Interviewer: The starting design is a 66-residue minibinder: DLEKEAIALIGKIVFIKHYLEWNPEPKPGPGAGSRWARQKRAPRKMFKKRLPEAEAELAEVLRQMQ

Its target is a RusA family crossover junction endodeoxyribonuclease from a Candidatus Bathyarchaeota archaeon: MARLTTGPSSAPDARRYCVMLSSLKNVLCPLSIASLFMTLNPVSPVVMALRQVKFSVIGQPVPKSRPRVVTKGKRTFAYTPKRVKEWENHIKEEAKKHFERPFDWPVVVSLVFLMPRPKSRRLDYWVTTTPDLDNLEKSVLDAMNEVAYTDDRLVVAKSSFKRYVQGEEPGVQIVVTALKDQRSLTEYDK

Backbone model:
């Protein structure tokens, strides 16, 4: 059951629930985001009302580099290396266990990469070497296409972090959050 | 624009909560003073401070959208 707050109306009461939808109907965006912001207290309760899917995938994360434009003379072509395909398939198969159907609504994605620790870095937590964080993101986001979301254009914001493991398996921790009220989504569970 | 800011703040808040939940404090005991443990505590300390700030920023953005 969603949290209920008592009628907030001023800045000191910003933590209280405010239920007002009408003033921002469809003025600023195609609706459900504005509608969501207007029906709930805007701080922690807004985020808690959103549908989230949380899971992790064990395995050494594999980056997906951008395709190179030129190979010989003026010809270019793109391909996906076997290691990248295998990693993406692994992510896809694990993600399928957590999504009955893809989100068809804007989502926010949060990723934490747990990287294998080389001997030269036995005391380090932060990963300041390759692979680049954006390349690690790309393999995971591409793999979740048509599984976590119907189209990766629906990913409207993302955040990620990479760190070394200690006493744990390498992998990626994933949270996909739909920018839609959980109560609206329950109608589709039937 | 305000919608873009709200979405970015939601993304930040979701990430911070995710990180703090799934990457807990280093355990007490041997190695608690190690560089690894200190480096793990630093982003946690930063995120713990940033979370209420980001939530306040989101509240203000949402208020302005009304």
């Amino acid at each position: 059951m969603a949290r209920l707050t008592t009628g907030p109306s001023s800045a000191p009461d910003a933590r209280r629930y405010c239920v007002m939808l009408s003033s921002l109907k469809n003025v600023l965006c195609p609706l459900s985001i504005a509608s969501l912001f207007m029906t709930l207290n805007p701080v922690s309760p807004v985020v808690m009302a959103l549908r989230q899917v949380k899971f992790s995938v064990i395995g050494q994360p594999v980056p997906k580099s951008r395709p190179r434009v030129v190979t010989k003379g003026k010809r270019t072509f793109a391909y996906t290396p076997k290691r990248v395909k295998e990693w993406e398939n692994h992510i896809k198969e694990e993600a399928k266990k957590h999504f009955e159907r893809p989100f068809d609504w804007p989502v926010v994605v949060s990723l934490v990469f747990l990287m294998p620790r080389p001997k030269s870095r036995r005391l380090d937590y932060w990963v300041t070497t390759t692979p680049d964080l954006d390349n690690l993101e790309k393999s995971v986001l591409d793999a979740m296409n048509e599984v976590a979301y119907t189209d990766d254009r629906l990913v409207v914001a993302k955040s990620s972090f990479k760190r070394y493991v200690q006493g744990e398996e390498p992998g990626v921790q994933i949270v996909v959050t739909a920018l839609k009220d959980q109560r609206s989504l329950t109608e589709y569970d039937k | 624009d305000l919608e873009k800011e709200a979405i970015a703040l939601i993304g930040k808040i979701v990430f911070i909560k995710h990180y703090l939940e799934w990457n807990p404090e280093p355990k007490p005991g041997p190695g608690a003073g190690s560089r690894w443990a200190r480096q793990k505590r630093a982003p946690r300390k930063m995120f713990k401070k940033r979370l209420p700030e980001a939530e306040a920023e989101l509240a203000e953005v949402l208020r302005q959208m009304q």

How does the binder sit?

Designer: All structures and binding effects here are model predictions, so experiments might disagree. The binder's first helix lays Phe15, His18, Tyr19 and Trp22 across the target's strands, around Ser110, Phe161 and Gln173. Its second helix brings Arg35, Trp36, Gln39 and Lys40 against the target loop from Leu123 to Tyr125.

Interviewer: Binder Phe15 rests on target Ser110, Ser159, Ser160 and Phe161. What happens to binding with Phe15Leu?

Designer: It is predicted to weaken, so Phe15 stays. Leucine loses Ser160, the pose shifts, and binder Trp36 loses its backbone hydrogen bond to target Leu123. A flat ring probably covers these strands better.

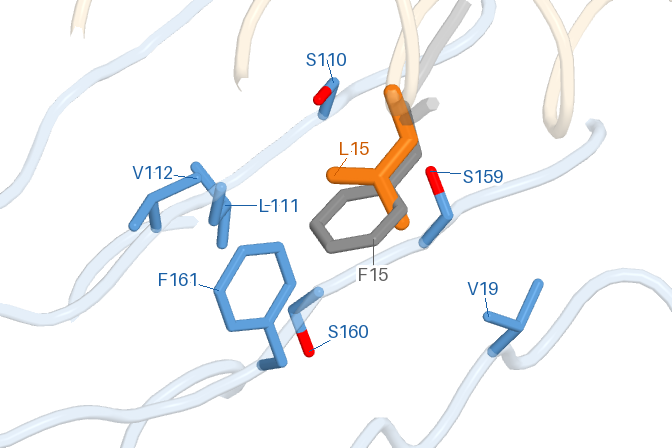
Phe15Leu, with the old side chain gray, the new one orange, and target residues including Ser110, Ser159, Ser160 and Phe161 blue. The close-ups each come from a single predicted structure, whose polar contacts are dashed; the text goes by what most predictions agree on, which may be fewer bonds.

Interviewer: Leu62, in the binder's second helix, touches target Phe37. Is Leu62Glu beneficial, detrimental or neutral?

Designer: Detrimental, in the prediction. Glutamate hydrogen-bonds to target Ser44 and touches Val46, but the binder shifts and its Tyr19 loses a hydrogen bond to target Tyr125. A charge may suit this largely nonpolar patch poorly.

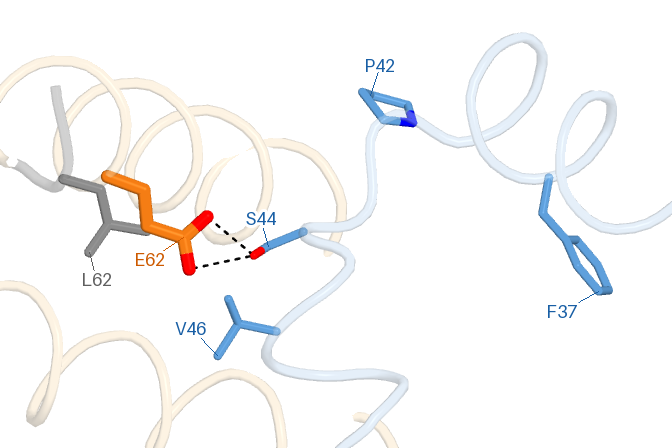
Leu62Glu beside target Phe37, Pro42, Ser44 and Val46.

Interviewer: Where does Leu62Met, replacing that same leucine, stand against the baseline?

Designer: Level in predicted binding, so leucine stays. The pose shifts and methionine finds no lasting contact, which suggests the Phe37 contact is dispensable.

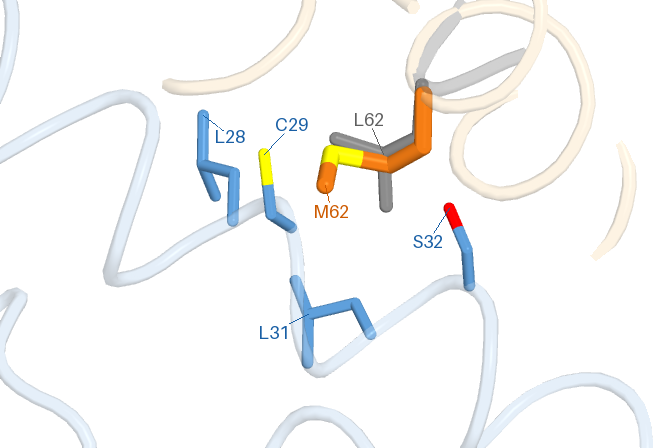
Leu62Met near target Leu28, Cys29, Leu31 and Ser32, with the old binder overlaid on the new pose.

Interviewer: Besides its backbone bond to Leu123, binder Trp36 touches target Asp124, Tyr125 and Gln166. Any binding benefit from Trp36Tyr?

Designer: Yes, a predicted benefit, and this variant becomes the baseline. Tyrosine keeps those contacts, adds target Arg117, Tyr164 and Val165, and hydrogen-bonds to Arg163 and the Tyr164 backbone. The smaller ring may fit better between loop and strand.

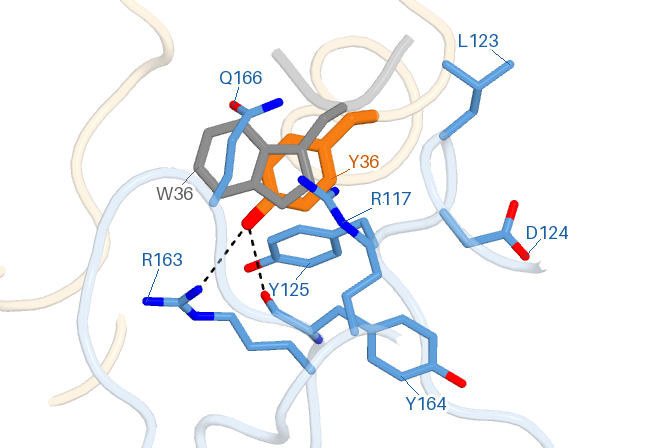
Trp36Tyr among target Arg117, Leu123, Asp124, Tyr125, Arg163, Tyr164 and Gln166.

Interviewer: One helical turn along, binder Lys40 leans on target Tyr125. Does Lys40Ala bind worse than the baseline?

Designer: No, it is predicted to bind better, and it carries forward. Alanine still touches Tyr125, while binder Tyr19 and Phe47 gain contacts with target Val112 and Phe161, respectively. A short side chain probably lets the helix settle more comfortably.

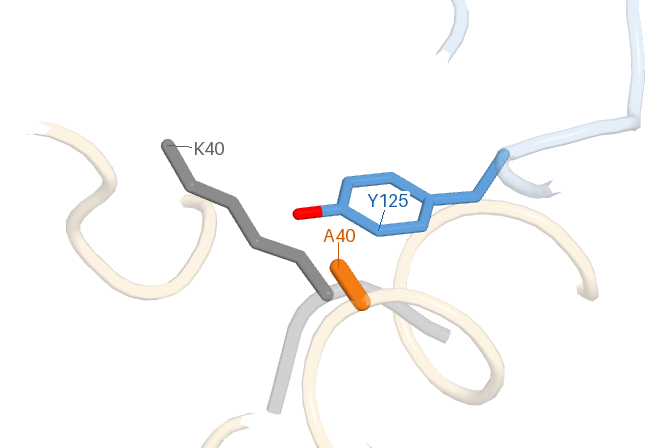
Lys40Ala against target Tyr125.

Interviewer: Pro43, in the same binder helix, contacts target Trp126 and Phe161. Which way does affinity move with Pro43Gln?

Designer: Upward, as modelled, so the mutation joins the baseline. Glutamine lies against target Tyr125 and Phe161 and hydrogen-bonds to Trp126. The gain could come from those contacts or from removing proline, which tends to distort helices.

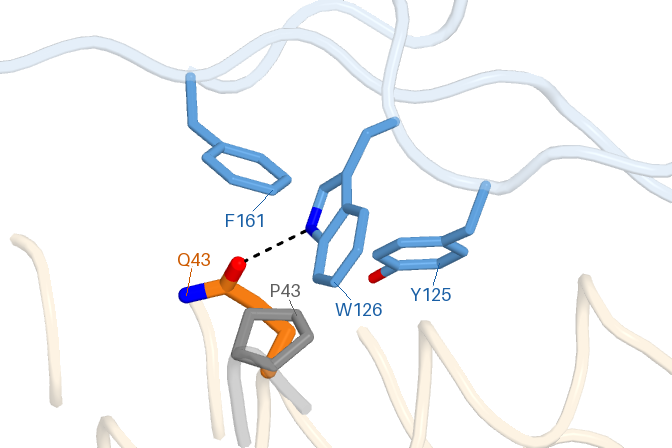
Pro43Gln beside target Tyr125, Trp126 and Phe161.

Interviewer: Asn23, in the binder's loop, hydrogen-bonds to target Arg163 and Gln173. What does Asn23Thr do to binding?

Designer: Predicted binding gets weaker. Threonine only grazes target Tyr125 and Arg163, and both bonds disappear, as does binder Trp22's backbone bond to Gln173. Asparagine's amide, both donor and acceptor, seems to bridge a gap that threonine cannot.

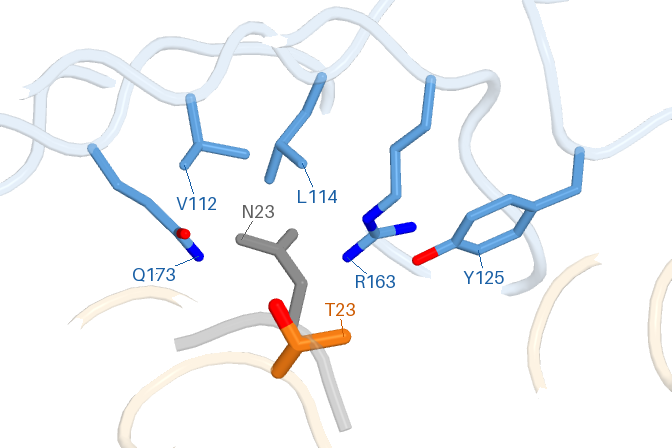
Asn23Thr with target residues including Tyr125, Arg163 and Gln173.

Interviewer: Binder Tyr19 hydrogen-bonds to target Tyr125 and touches Phe161. Which label fits Tyr19Phe: beneficial, detrimental or neutral?

Designer: Neutral, by prediction, so tyrosine remains. Phenylalanine loses the bond but keeps Phe161 and adds target Val112. The ring appears to matter more than the hydroxyl.

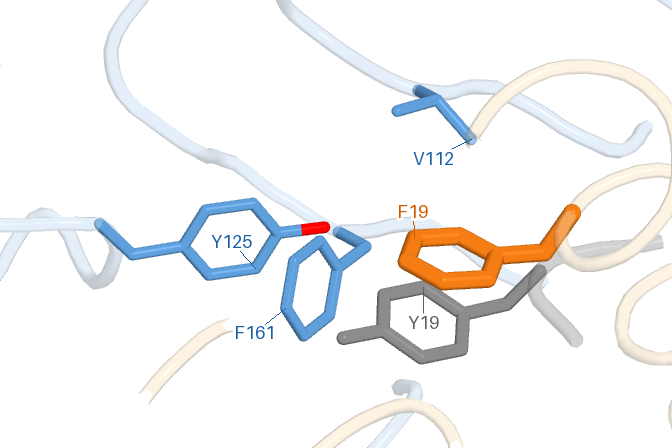
Tyr19Phe near target Val112, Tyr125 and Phe161.

Interviewer: Binder Tyr36 hydrogen-bonds to target Arg163 and the Tyr164 backbone. Where does Tyr36Phe stand relative to the baseline?

Designer: Level in computed binding, and Tyr36 stays. Phenylalanine gives up both bonds but keeps the backbone bond to Leu123 and most of the packing. The earlier gain over tryptophan therefore probably owes more to ring fit.

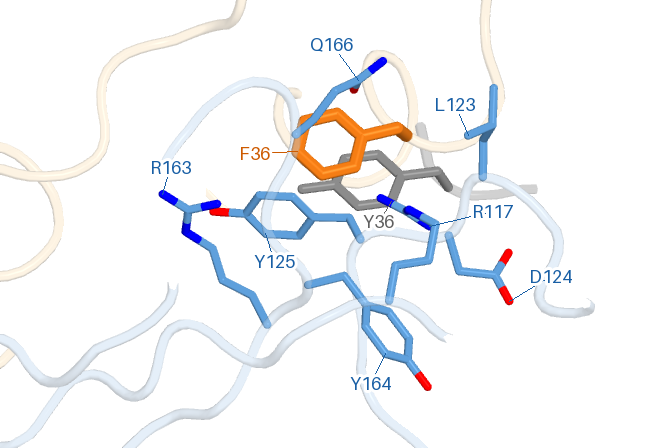
Tyr36Phe with target residues including Leu123, Tyr125, Arg163 and Tyr164.

Interviewer: Binder His18 hydrogen-bonds to target Ser110 and also lies on Gln173, Ile174 and Val175. Any benefit from His18Phe?

Designer: No predicted benefit and no harm, so histidine stays. Phenylalanine trades Ser110 for target Val112 and keeps the other three. Nonpolar packing may offset the lost bond.

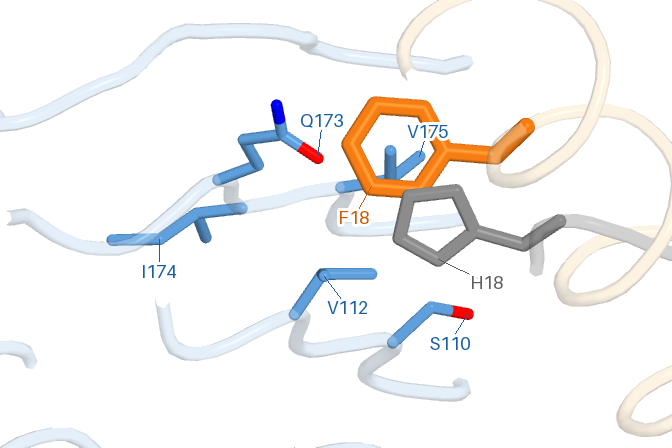
His18Phe beside target Ser110, Val112, Gln173, Ile174 and Val175.

Interviewer: Met65, near the binder's end, has no consistent target contact. Is the Met65Leu variant worse at binding?

Designer: No, it is predicted to be equivalent, and the baseline holds. Leucine makes no lasting contact either, presumably because the position lies outside the interface.

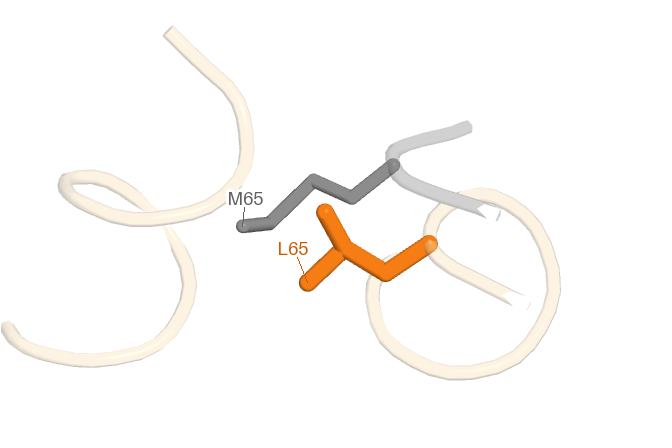
Met65Leu, with no target residue close enough to draw.

Interviewer: Back to binder Phe15, on target Ser110 and Ser159 through Phe161. What happens with Phe15Trp?

Designer: Predicted binding gets much weaker. Tryptophan touches the same four residues, but binder His18 loses its hydrogen bond to target Ser110, and binder Trp22 its backbone bond to Gln173. The extra bulk may displace these neighbours. With leucine also behind, the site seems to select phenylalanine's size and shape.

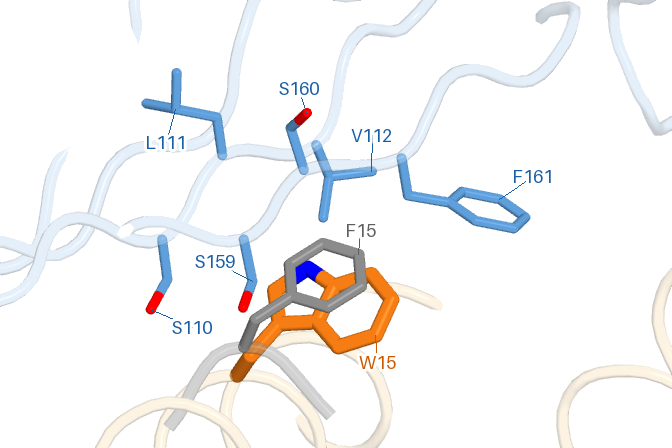
Phe15Trp with target residues including Ser110, Ser159, Ser160 and Phe161.

Interviewer: Binder Ala40 touches only target Tyr125. In which direction does Ala40Trp move affinity?

Designer: Sharply downward, in the prediction. Tryptophan adds target Arg163 and Gln166, but binder Arg35 loses its salt bridge to Asp124, and binder Tyr36 its backbone bond to Leu123. Bulk here likely pries the helix from the target loop, consistent with alanine also beating lysine.

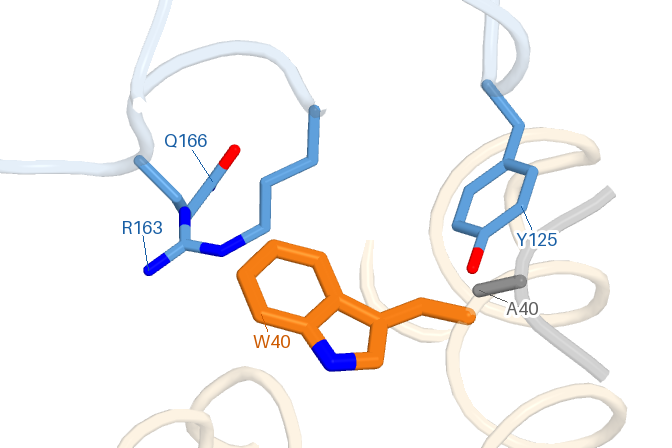
Ala40Trp beside target Tyr125, Arg163 and Gln166.

Interviewer: Binder Gln43 touches target Tyr125 and Phe161 and hydrogen-bonds to Trp126. Would you call Gln43Leu beneficial, detrimental or neutral?

Designer: Neutral, as computed, so glutamine remains. Leucine keeps both packing contacts without the bond. That suggests the advantage over proline comes from helix geometry or from reaching Tyr125.

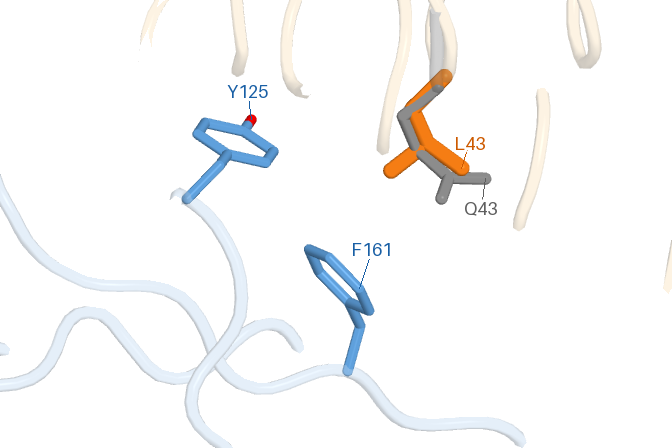
Gln43Leu near target Tyr125 and Phe161, with the old binder overlaid on the new pose.

Interviewer: Binder Tyr36 spans the target's Leu123 to Tyr125 loop and its Arg163 to Gln166 stretch. Where does Tyr36Ile stand?

Designer: Behind the baseline in predicted binding. Isoleucine still touches that loop but loses the other stretch and all of tyrosine's hydrogen bonds, and the pose shifts. A short, branched side chain apparently cannot replace the ring.

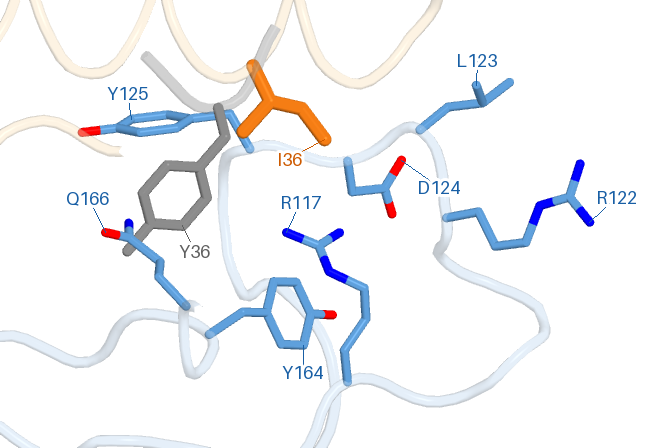
Tyr36Ile with target residues including Leu123, Asp124, Tyr125, Tyr164 and Gln166.

Interviewer: Which design comes out best overall?

Designer: The one carrying Trp36Tyr, Lys40Ala and Pro43Gln. It is predicted to bind far better than the start, with a confidently modelled interface. Its sequence is: DLEKEAIALIGKIVFIKHYLEWNPEPKPGPGAGSRYARQARAQRKMFKKRLPEAEAELAEVLRQMQ

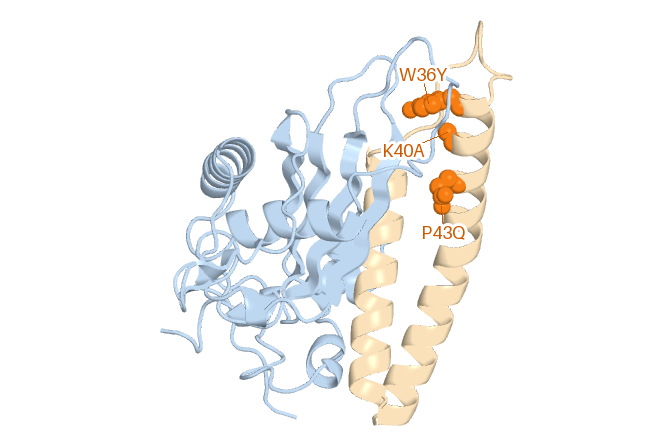
The final complex, with the target pale blue, the binder pale orange, and the side chains changed from the start as orange spheres.

Interviewer: What does this target want from a binder?

Designer: The predictions favor well-sized side chains on two adjoining surfaces. Against the target's strands, they favor phenylalanine at binder position 15 and asparagine at 23, bridging target Arg163 and Gln173. Positions 18 and 19 accept rings with or without a polar group. Binder Trp22 and the salt bridges from Glu21 to target Lys54 and Arg35 to target Asp124 also belong to the interface, though no mutation tests them directly.

Around target Tyr125, the predictions favor tyrosine or phenylalanine at binder position 36, a small alanine at 40, and glutamine or leucine over proline at 43. They argue against tryptophan at 15 or 40 above all, and also against leucine at 15, threonine at 23, isoleucine at 36 and glutamate at 62. Added contacts seem worth little when they unseat the neighbouring ones.